# A minibinder on the helices of ZapB

A phenylalanine sits amid the leucines of this helical binding site, with an arginine and a lysine close by. It belongs to our target, cell division protein ZapB from Cytophagales, whose sequence here may represent just one domain.

Target sequence: MVSEKQIVALVERFEHKLVSLTGLYTEAKKQIEQLERENDALQESLKEEQKLVIELRKKTTIPEKNTPNSKDSGIIVKDNPSDKDTNAELKQQLDEYIRELERCIAHLSSLS

Starting minibinder, 75 residues: SLSPSEREVIKGAIEDAKAQMAGYRALRRAFRIMKKALEKAGFKEIASISQELIEDASELIDSLDKFKNQYEAML

The predicted pose of the binder on its target:
Amino acid sequence: MVSEKQIVALVERFEHKLVSLTGLYTEAKKQIEQLERENDALQESLKEEQKLVIELRKKTTIPEKNTPNSKDSGIIVKDNPSDKDTNAELKQQLDEYIRELERCIAHLSSLS
Amino acid sequence: SLSPSEREVIKGAIEDAKAQMAGYRALRRAFRIMKKALEKAGFKEIASISQELIEDASELIDSLDKFKNQYEAML
């Protein structure tokens, strides 16, 4: 047997968790954007360091036959465009879902 | 027996419950998709809250269905 008071309590619990979710999502989105900026800066710095290493090896190795031409740094940095596109798609999808959820909650609240 | 105005009030409550159930089903679908996306992105705390919302929406849908059936039995 279900009373109207029981349903109202469940709705209030649901709405409280939804508000918590939207707050956590907003903070997570800010952190993703900051980390993406930092990652891009680090990748550019790495590319510049790799270029410097290559140029220094040209100055020291081209006339030298006995120096093993070690692989540059041994680090291959790949930008994976699908990872960036996936993160952007996830942010866009999450934004859309949150707005849809807020509209649905407002509509359900107006029915009572 | 029920008066015509009492019947209309009960029919309205049934239709409101049906509309609310449809709304929570739509929200639950969105939370399932959102939970999977959040897990892929590594947001486990937010994904866990999404799972709690899925469970709460299911409880709401079931409670609304029982509430609706109680009113339908009055007609």
């Amino acid at each position: 047997m279900v009373s109207e008071k029981q349903i109202v309590a469940l709705v209030e619990r649901f709405e409280h968790k939804l508000v918590s979710l939207t707050g956590l999502y907003t903070e997570a989105k800010k952190q993703i954007e900051q980390l993406e900026r930092e990652n891009d800066a680090l990748q550019e710095s790495l590319k510049e360091e790799q270029k410097l290493v290559i140029e220094l090896r040209k100055k020291t190795t081209i006339p030298e036959k006995n120096t093993p031409n070690s692989k540059d740094s041994g680090i291959i940095v790949k930008d994976n465009p699908s990872d960036k596109d996936t993160n952007a798609e996830l942010k866009q999808q999450l934004d859309e879902y949150i707005r849809e959820l807020e509209r649905c909650i407002a509509h359900l609240s107006s029915l009572s | 027996s029920l008066s015509p105005s009492e019947r209309e009030v009960i029919k309205g409550a049934i239709e409101d419950a049906k509309a609310q159930m449809a709304g929570y089903r739509a929200l639950r679908r969105a939370f399932r998709i959102m939970k999977k996306a959040l897990e892929k992105a590594g947001f486990k705390e937010i994904a866990s809250i999404s799972q709690e919302l899925i469970e709460d929406a299911s409880e709401l849908i079931d409670s609304l269905d029982k509430f609706k059936n109680q009113y339908e039995a009055m007609l």

Every structure here is predicted, and every verdict on binding is drawn from those predictions, with nothing measured. Each step mutates the binder's running best and is judged against it.

## Around the target's Phe14

What does Ser63→Gln, in the binder's second helix, do to the starting design?

Result: The two are about level in silico, so the start remains the running best. Serine only grazes the target's Val2, Ile7 and Leu10, while the longer glutamine rests against Val2 and Leu10. Closer contact brings no evident benefit here.

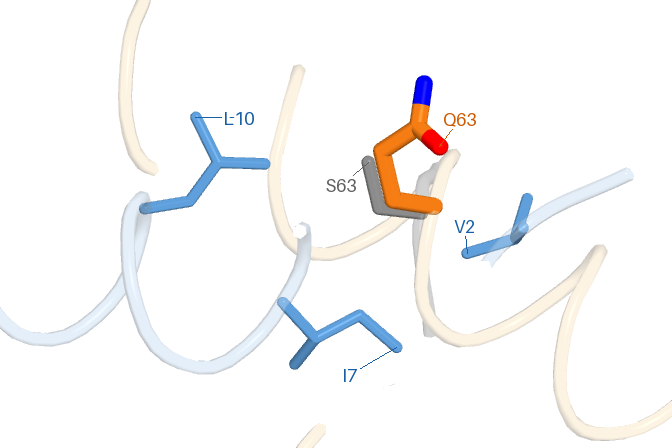
Ser63→Gln, with the old side chain in gray, the new one in orange, and target Val2, Ile7 and Leu10 in blue. Here and below, any dashes link polar atoms that lie close in one sampled model; the text follows the consensus of the predictions, so the two can differ.

How about Ala30→Glu + Leu60→Met, one mutation in each helix?

Result: The pair underperforms in silico and has no reliable predicted placement. Binder Ala30 had brushed target Leu101, and binder Leu60 had nestled against target Leu10, Val11 and Phe14. A charge beside a leucine or a more flexible chain in that hydrophobic patch could be responsible.

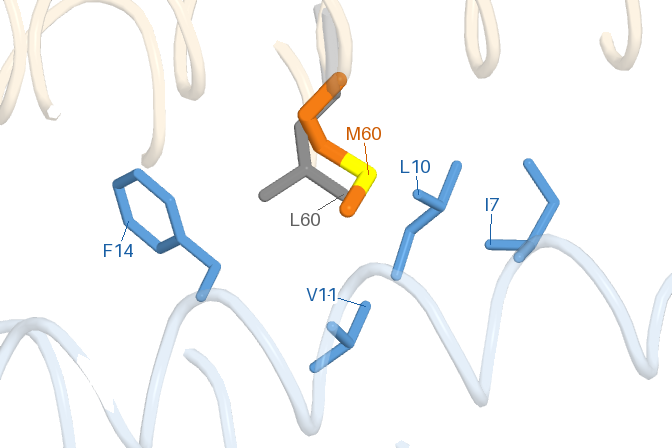
Leu60→Met among target Ile7, Leu10, Val11 and Phe14.

What follows from Tyr24→Ile in the first helix?

Result: This variant underperforms in silico, leaving its position on the target uncertain. Tyrosine lies against target Phe14 and Leu108, a span that the shorter, branched isoleucine probably cannot cover.

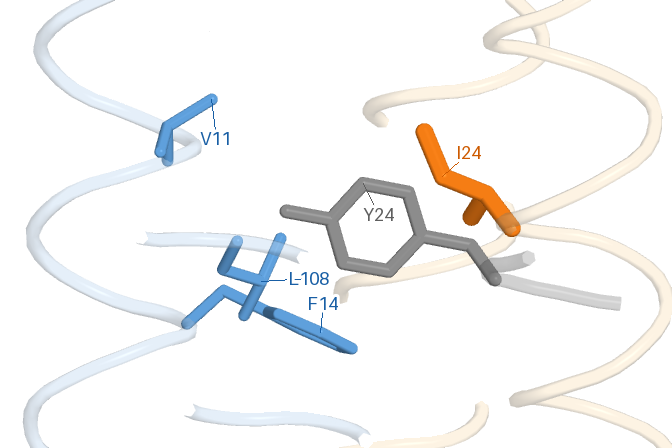
Tyr24→Ile near target Val11, Phe14 and Leu108.

## The stretch from target Leu10 to Ala28

Where does Leu53→Lys + Asp56→Glu take the second helix?

Result: It underperforms heavily in silico, and no dependable complex emerges. Binder Leu53 had sat against target Phe14, Lys17, Leu18 and Leu21, while binder Asp56 formed salt bridges to target Arg13 and Lys17. Burying a lysine beside another positive charge seems the likelier problem, though neither mutation is tested alone.

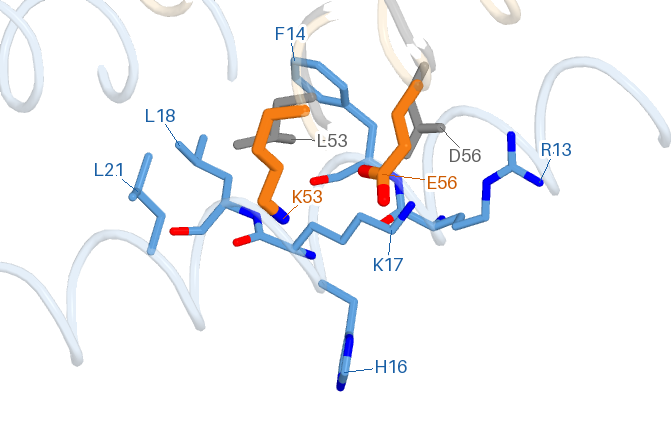
Leu53→Lys + Asp56→Glu, overlaid on the earlier pose, with target Arg13, Phe14, Lys17, Leu18 and Leu21.

What happens when Glu52→Ala removes a charge from that helix?

Result: Little changes in silico, and glutamate stays. Its salt bridge to target Lys17 gives way to simple packing between alanine and the same lysine, suggesting that this charge pair is dispensable.

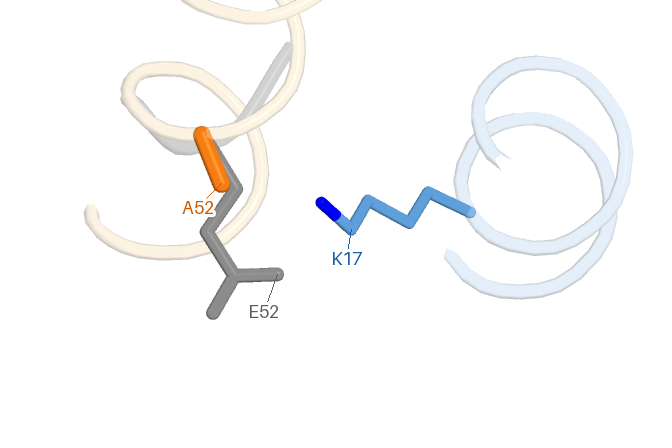
Glu52→Ala beside target Lys17.

And Ile49→Ala, one turn earlier?

Result: Alanine outperforms isoleucine in silico, giving a new running best. Isoleucine pressed on target Leu21 and Leu24, which alanine scarcely reaches. Meanwhile binder Met34, Leu38 and Ile46 gain contact with target Tyr25, so removing bulk may let the neighbors settle around that ring.

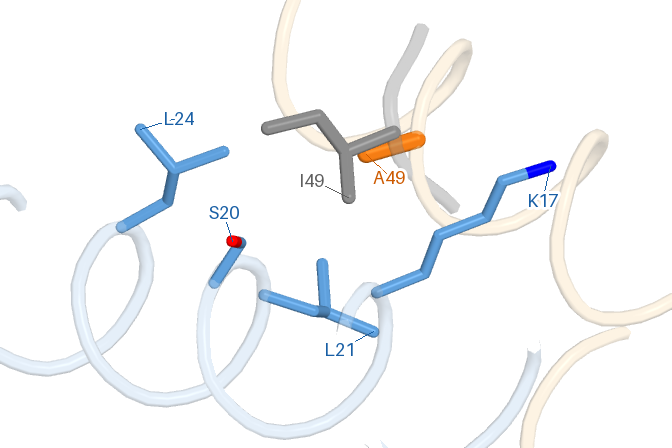
Ile49→Ala with target Lys17, Ser20, Leu21 and Leu24.

How does an aromatic ring, Leu60→Phe, fare in the second helix?

Result: In silico it underperforms by a wide margin, with no trustworthy pose. Leucine fits against target Leu10, Val11 and Phe14, where a rigid ring may be too bulky. Together with the earlier methionine variant, this suggests that shape matters as well as hydrophobicity.

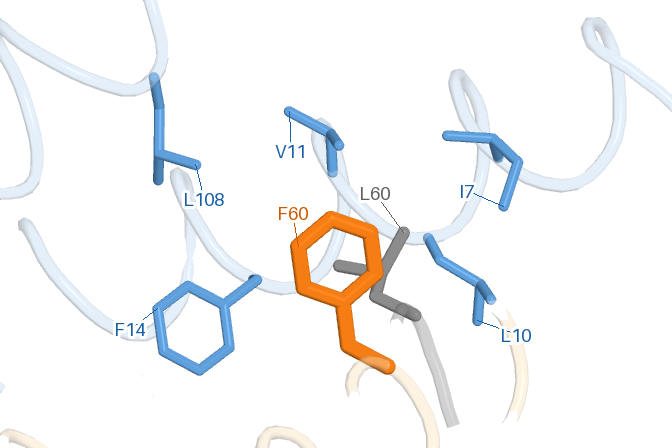
Leu60→Phe with target Ile7, Leu10, Val11, Phe14 and Leu108.

What if the first helix gives up a ring, through Phe31→Leu?

Result: It is roughly a tie in silico, and phenylalanine is retained. The ring contacts target Phe14, Leu18, Leu21 and Leu101, whereas leucine merely skims the last two. Binder Met34 picks up target Leu101, which may compensate.

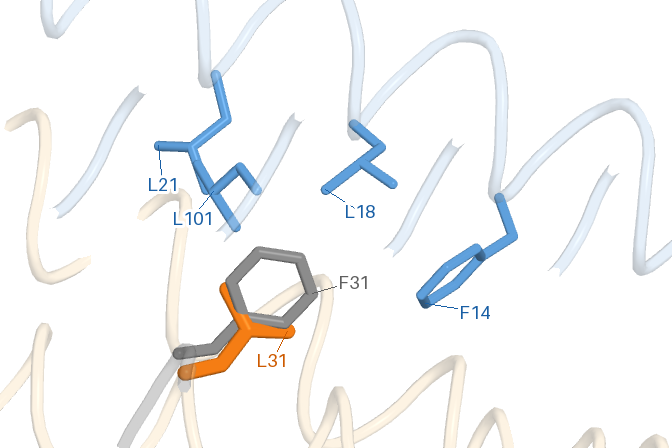
Phe31→Leu facing target Phe14, Leu18, Leu21 and Leu101.

What would you expect from Ile46→Glu, early in the second helix?

Result: The variant outperforms in silico and becomes the running best. Isoleucine touched target Leu24 and Tyr25; glutamate touches Leu24 and Ala28. Its methylene groups may supply packing while its charge stays in water. Elsewhere, contacts form with target Leu90 and Gln31 while others lapse, including binder Tyr24's with target Leu108, so the cause is unclear.

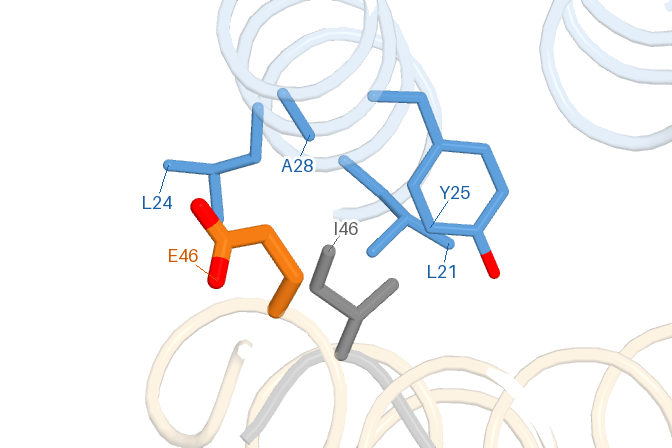
Ile46→Glu alongside target Leu21, Leu24, Tyr25 and Ala28.

## Around the target's Leu21 and Tyr25

What comes of changing both helices with Leu38→Met + Ser50→Gln?

Result: Together they underperform in silico. Methionine keeps leucine's contact with target Tyr25 but trades target Leu90 for Leu94. Glutamine preserves serine's hydrogen bond to target Tyr25, adds one to Tyr97, and leans on Leu21 and Tyr97. Binder Phe31 loses target Leu21, perhaps through crowding, but the blame cannot be assigned to either mutation.

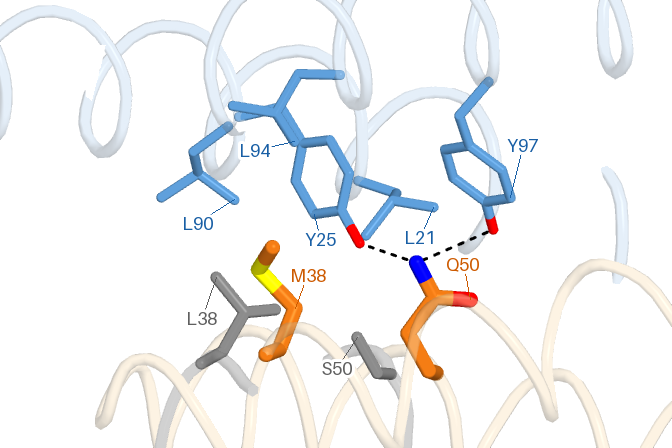
Leu38→Met + Ser50→Gln with target Leu21, Tyr25, Leu90, Leu94 and Tyr97.

And Leu38→Trp by itself, late in the first helix?

Result: Tryptophan underperforms leucine in silico. It retains target Tyr25 and reaches Ala28 and Leu94 in place of Leu90, while Phe43 in the binder's loop loses target Gln31. This corner may accommodate a large side chain poorly.

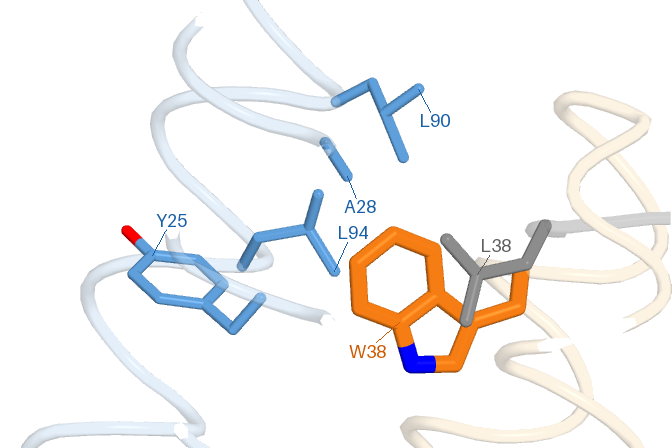
Leu38→Trp amid target Tyr25, Ala28, Leu90 and Leu94.

Where does a medium-sized side chain, Ala49→Val, land?

Result: It underperforms sharply in silico, so alanine stays. Valine turns a glancing contact with target Leu21 into a full one, while binder Phe31 loses that leucine and binder Ala30 and Met34 lose target Tyr97 and Gln93, respectively. Like isoleucine, valine branches close to the backbone and favors helices less than alanine does. Both may wedge the partners apart, though the contacts hardly explain so large a drop.

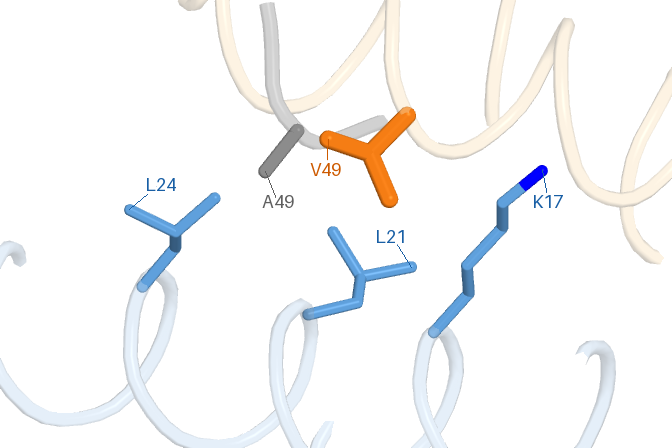
Ala49→Val near target Lys17, Leu21 and Leu24.

How does Phe31→Leu behave now that the binder carries Glu46?

Result: This time it underperforms in silico. The ring's packing against target Phe14, Leu18, Leu21 and Leu101 dwindles to light touches on Leu21, Tyr25 and Leu101. The contacts with target Ala28, Gln31 and Leu90 that arrived with Glu46 also disappear. A mutation tolerated in one background can be costly in another.

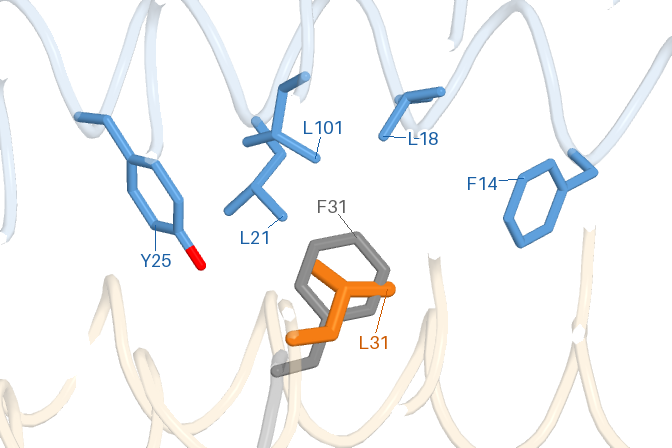
Phe31→Leu with target Phe14, Leu18, Leu21, Tyr25 and Leu101.

## The flanks of the hydrophobic core

What does Asp56→Met, an acid exchanged for a nonpolar chain, do midway along the second helix?

Result: The design holds about even in silico, and aspartate remains. Salt bridges to target Arg13 and Lys17 are replaced by packing against both residues and Phe14. Arginine and lysine have hydrocarbon stems, and covering them may offset the lost charge pairing.

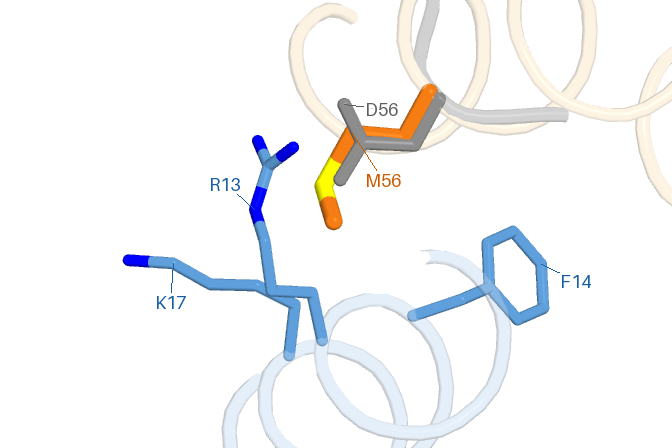
Asp56→Met beside target Arg13, Phe14 and Lys17.

What about Leu27→Met + Leu38→Asp, both in the first helix?

Result: The combination outperforms in silico and is carried forward as the running best. Methionine keeps leucine's contact with target Phe14 and adds Cys104. Aspartate gives up target Leu90 but stays against Tyr25, now with a hydrogen bond. Binder Tyr24 also regains target Leu108. Longer reach and a polar partner for tyrosine are both plausible benefits, and this step cannot separate them.

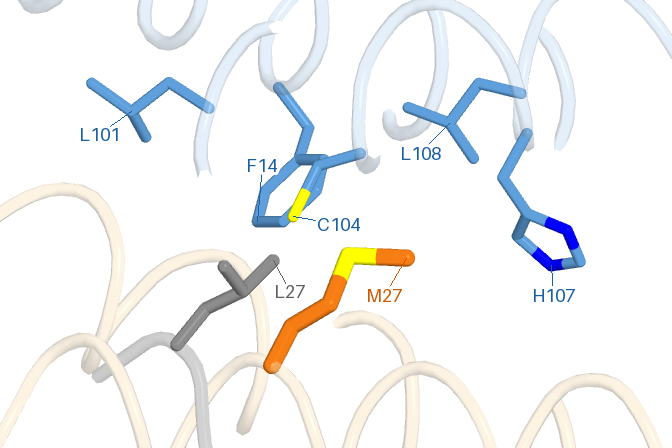
Leu27→Met with target Phe14, Leu101, Cys104, His107 and Leu108.

## The target's amino terminus

How does Phe67→Glu play out late in the second helix?

Result: Glutamate underperforms severely in silico, and the binder cannot be placed with confidence. Phenylalanine had covered target Glu4 and Ile7. An acid probably sacrifices that packing and may also repel Glu4.

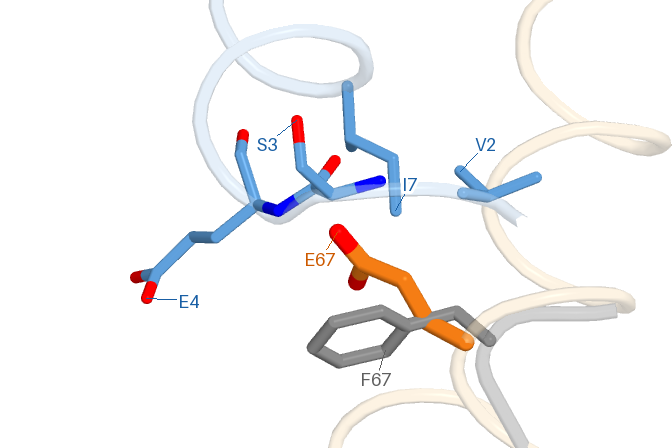
Phe67→Glu, superimposed on the earlier pose, with target Val2, Ser3, Glu4 and Ile7.

What does Gln70→Val do a turn farther along?

Result: By a large margin it underperforms in silico, yielding no convincing arrangement. Glutamine had rested on target Met1 and hydrogen-bonded to the backbone of target Val2. Valine's short, nonpolar side chain cannot make that bond, which may explain the loss.

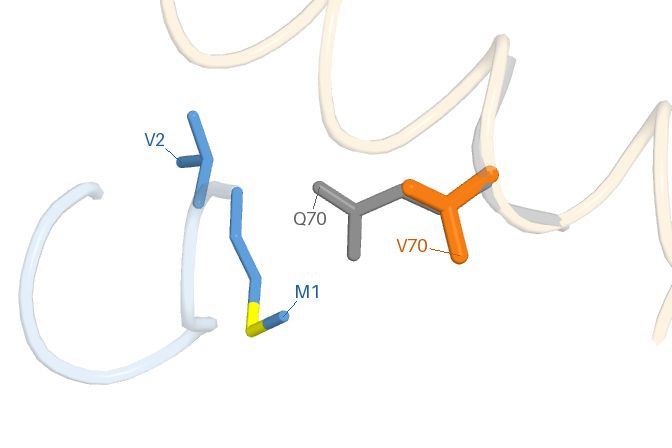
Gln70→Val, laid over the earlier pose, with target Met1 and Val2.

## The whole interface

The overall best carries Leu27→Met + Leu38→Asp + Ile46→Glu + Ile49→Ala. It far outperforms the start in silico, and its interface is confidently predicted.

Final sequence: SLSPSEREVIKGAIEDAKAQMAGYRAMRRAFRIMKKADEKAGFKEEASASQELIEDASELIDSLDKFKNQYEAML

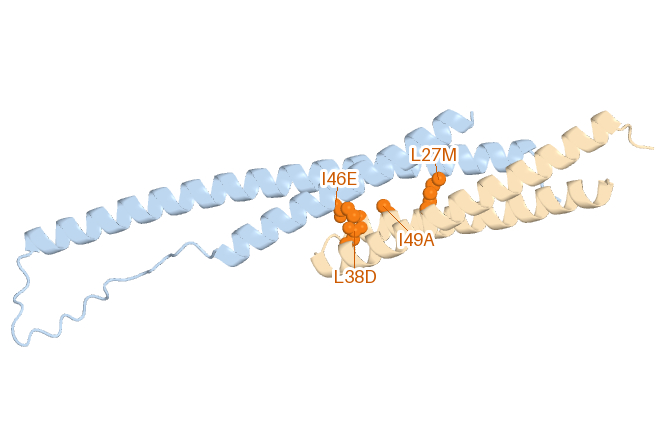
The final complex, with the target in pale blue, the binder in pale orange, and side chains that differ from the start as orange spheres.

The predictions favor a closely fitted hydrophobic core around target Phe14, with aromatic rings at binder positions 24 and 31, leucine at 60 and probably leucine at 53. At the target's amino terminus, they favor the packing of binder Phe67 and the hydrogen-bonding side chain of Gln70. Binder positions 52, 56 and 63 tolerate the single mutations tried.

Near target Leu21, Leu24 and Tyr25, the preference is for a small alanine at binder position 49 and glutamate at 46. Aspartate at 38 and methionine at 27 are favored as a pair. The models argue against branched bulk at 49, tryptophan at 38, a ring at 60, valine at 70, and charge at 67 or, less certainly, at 53.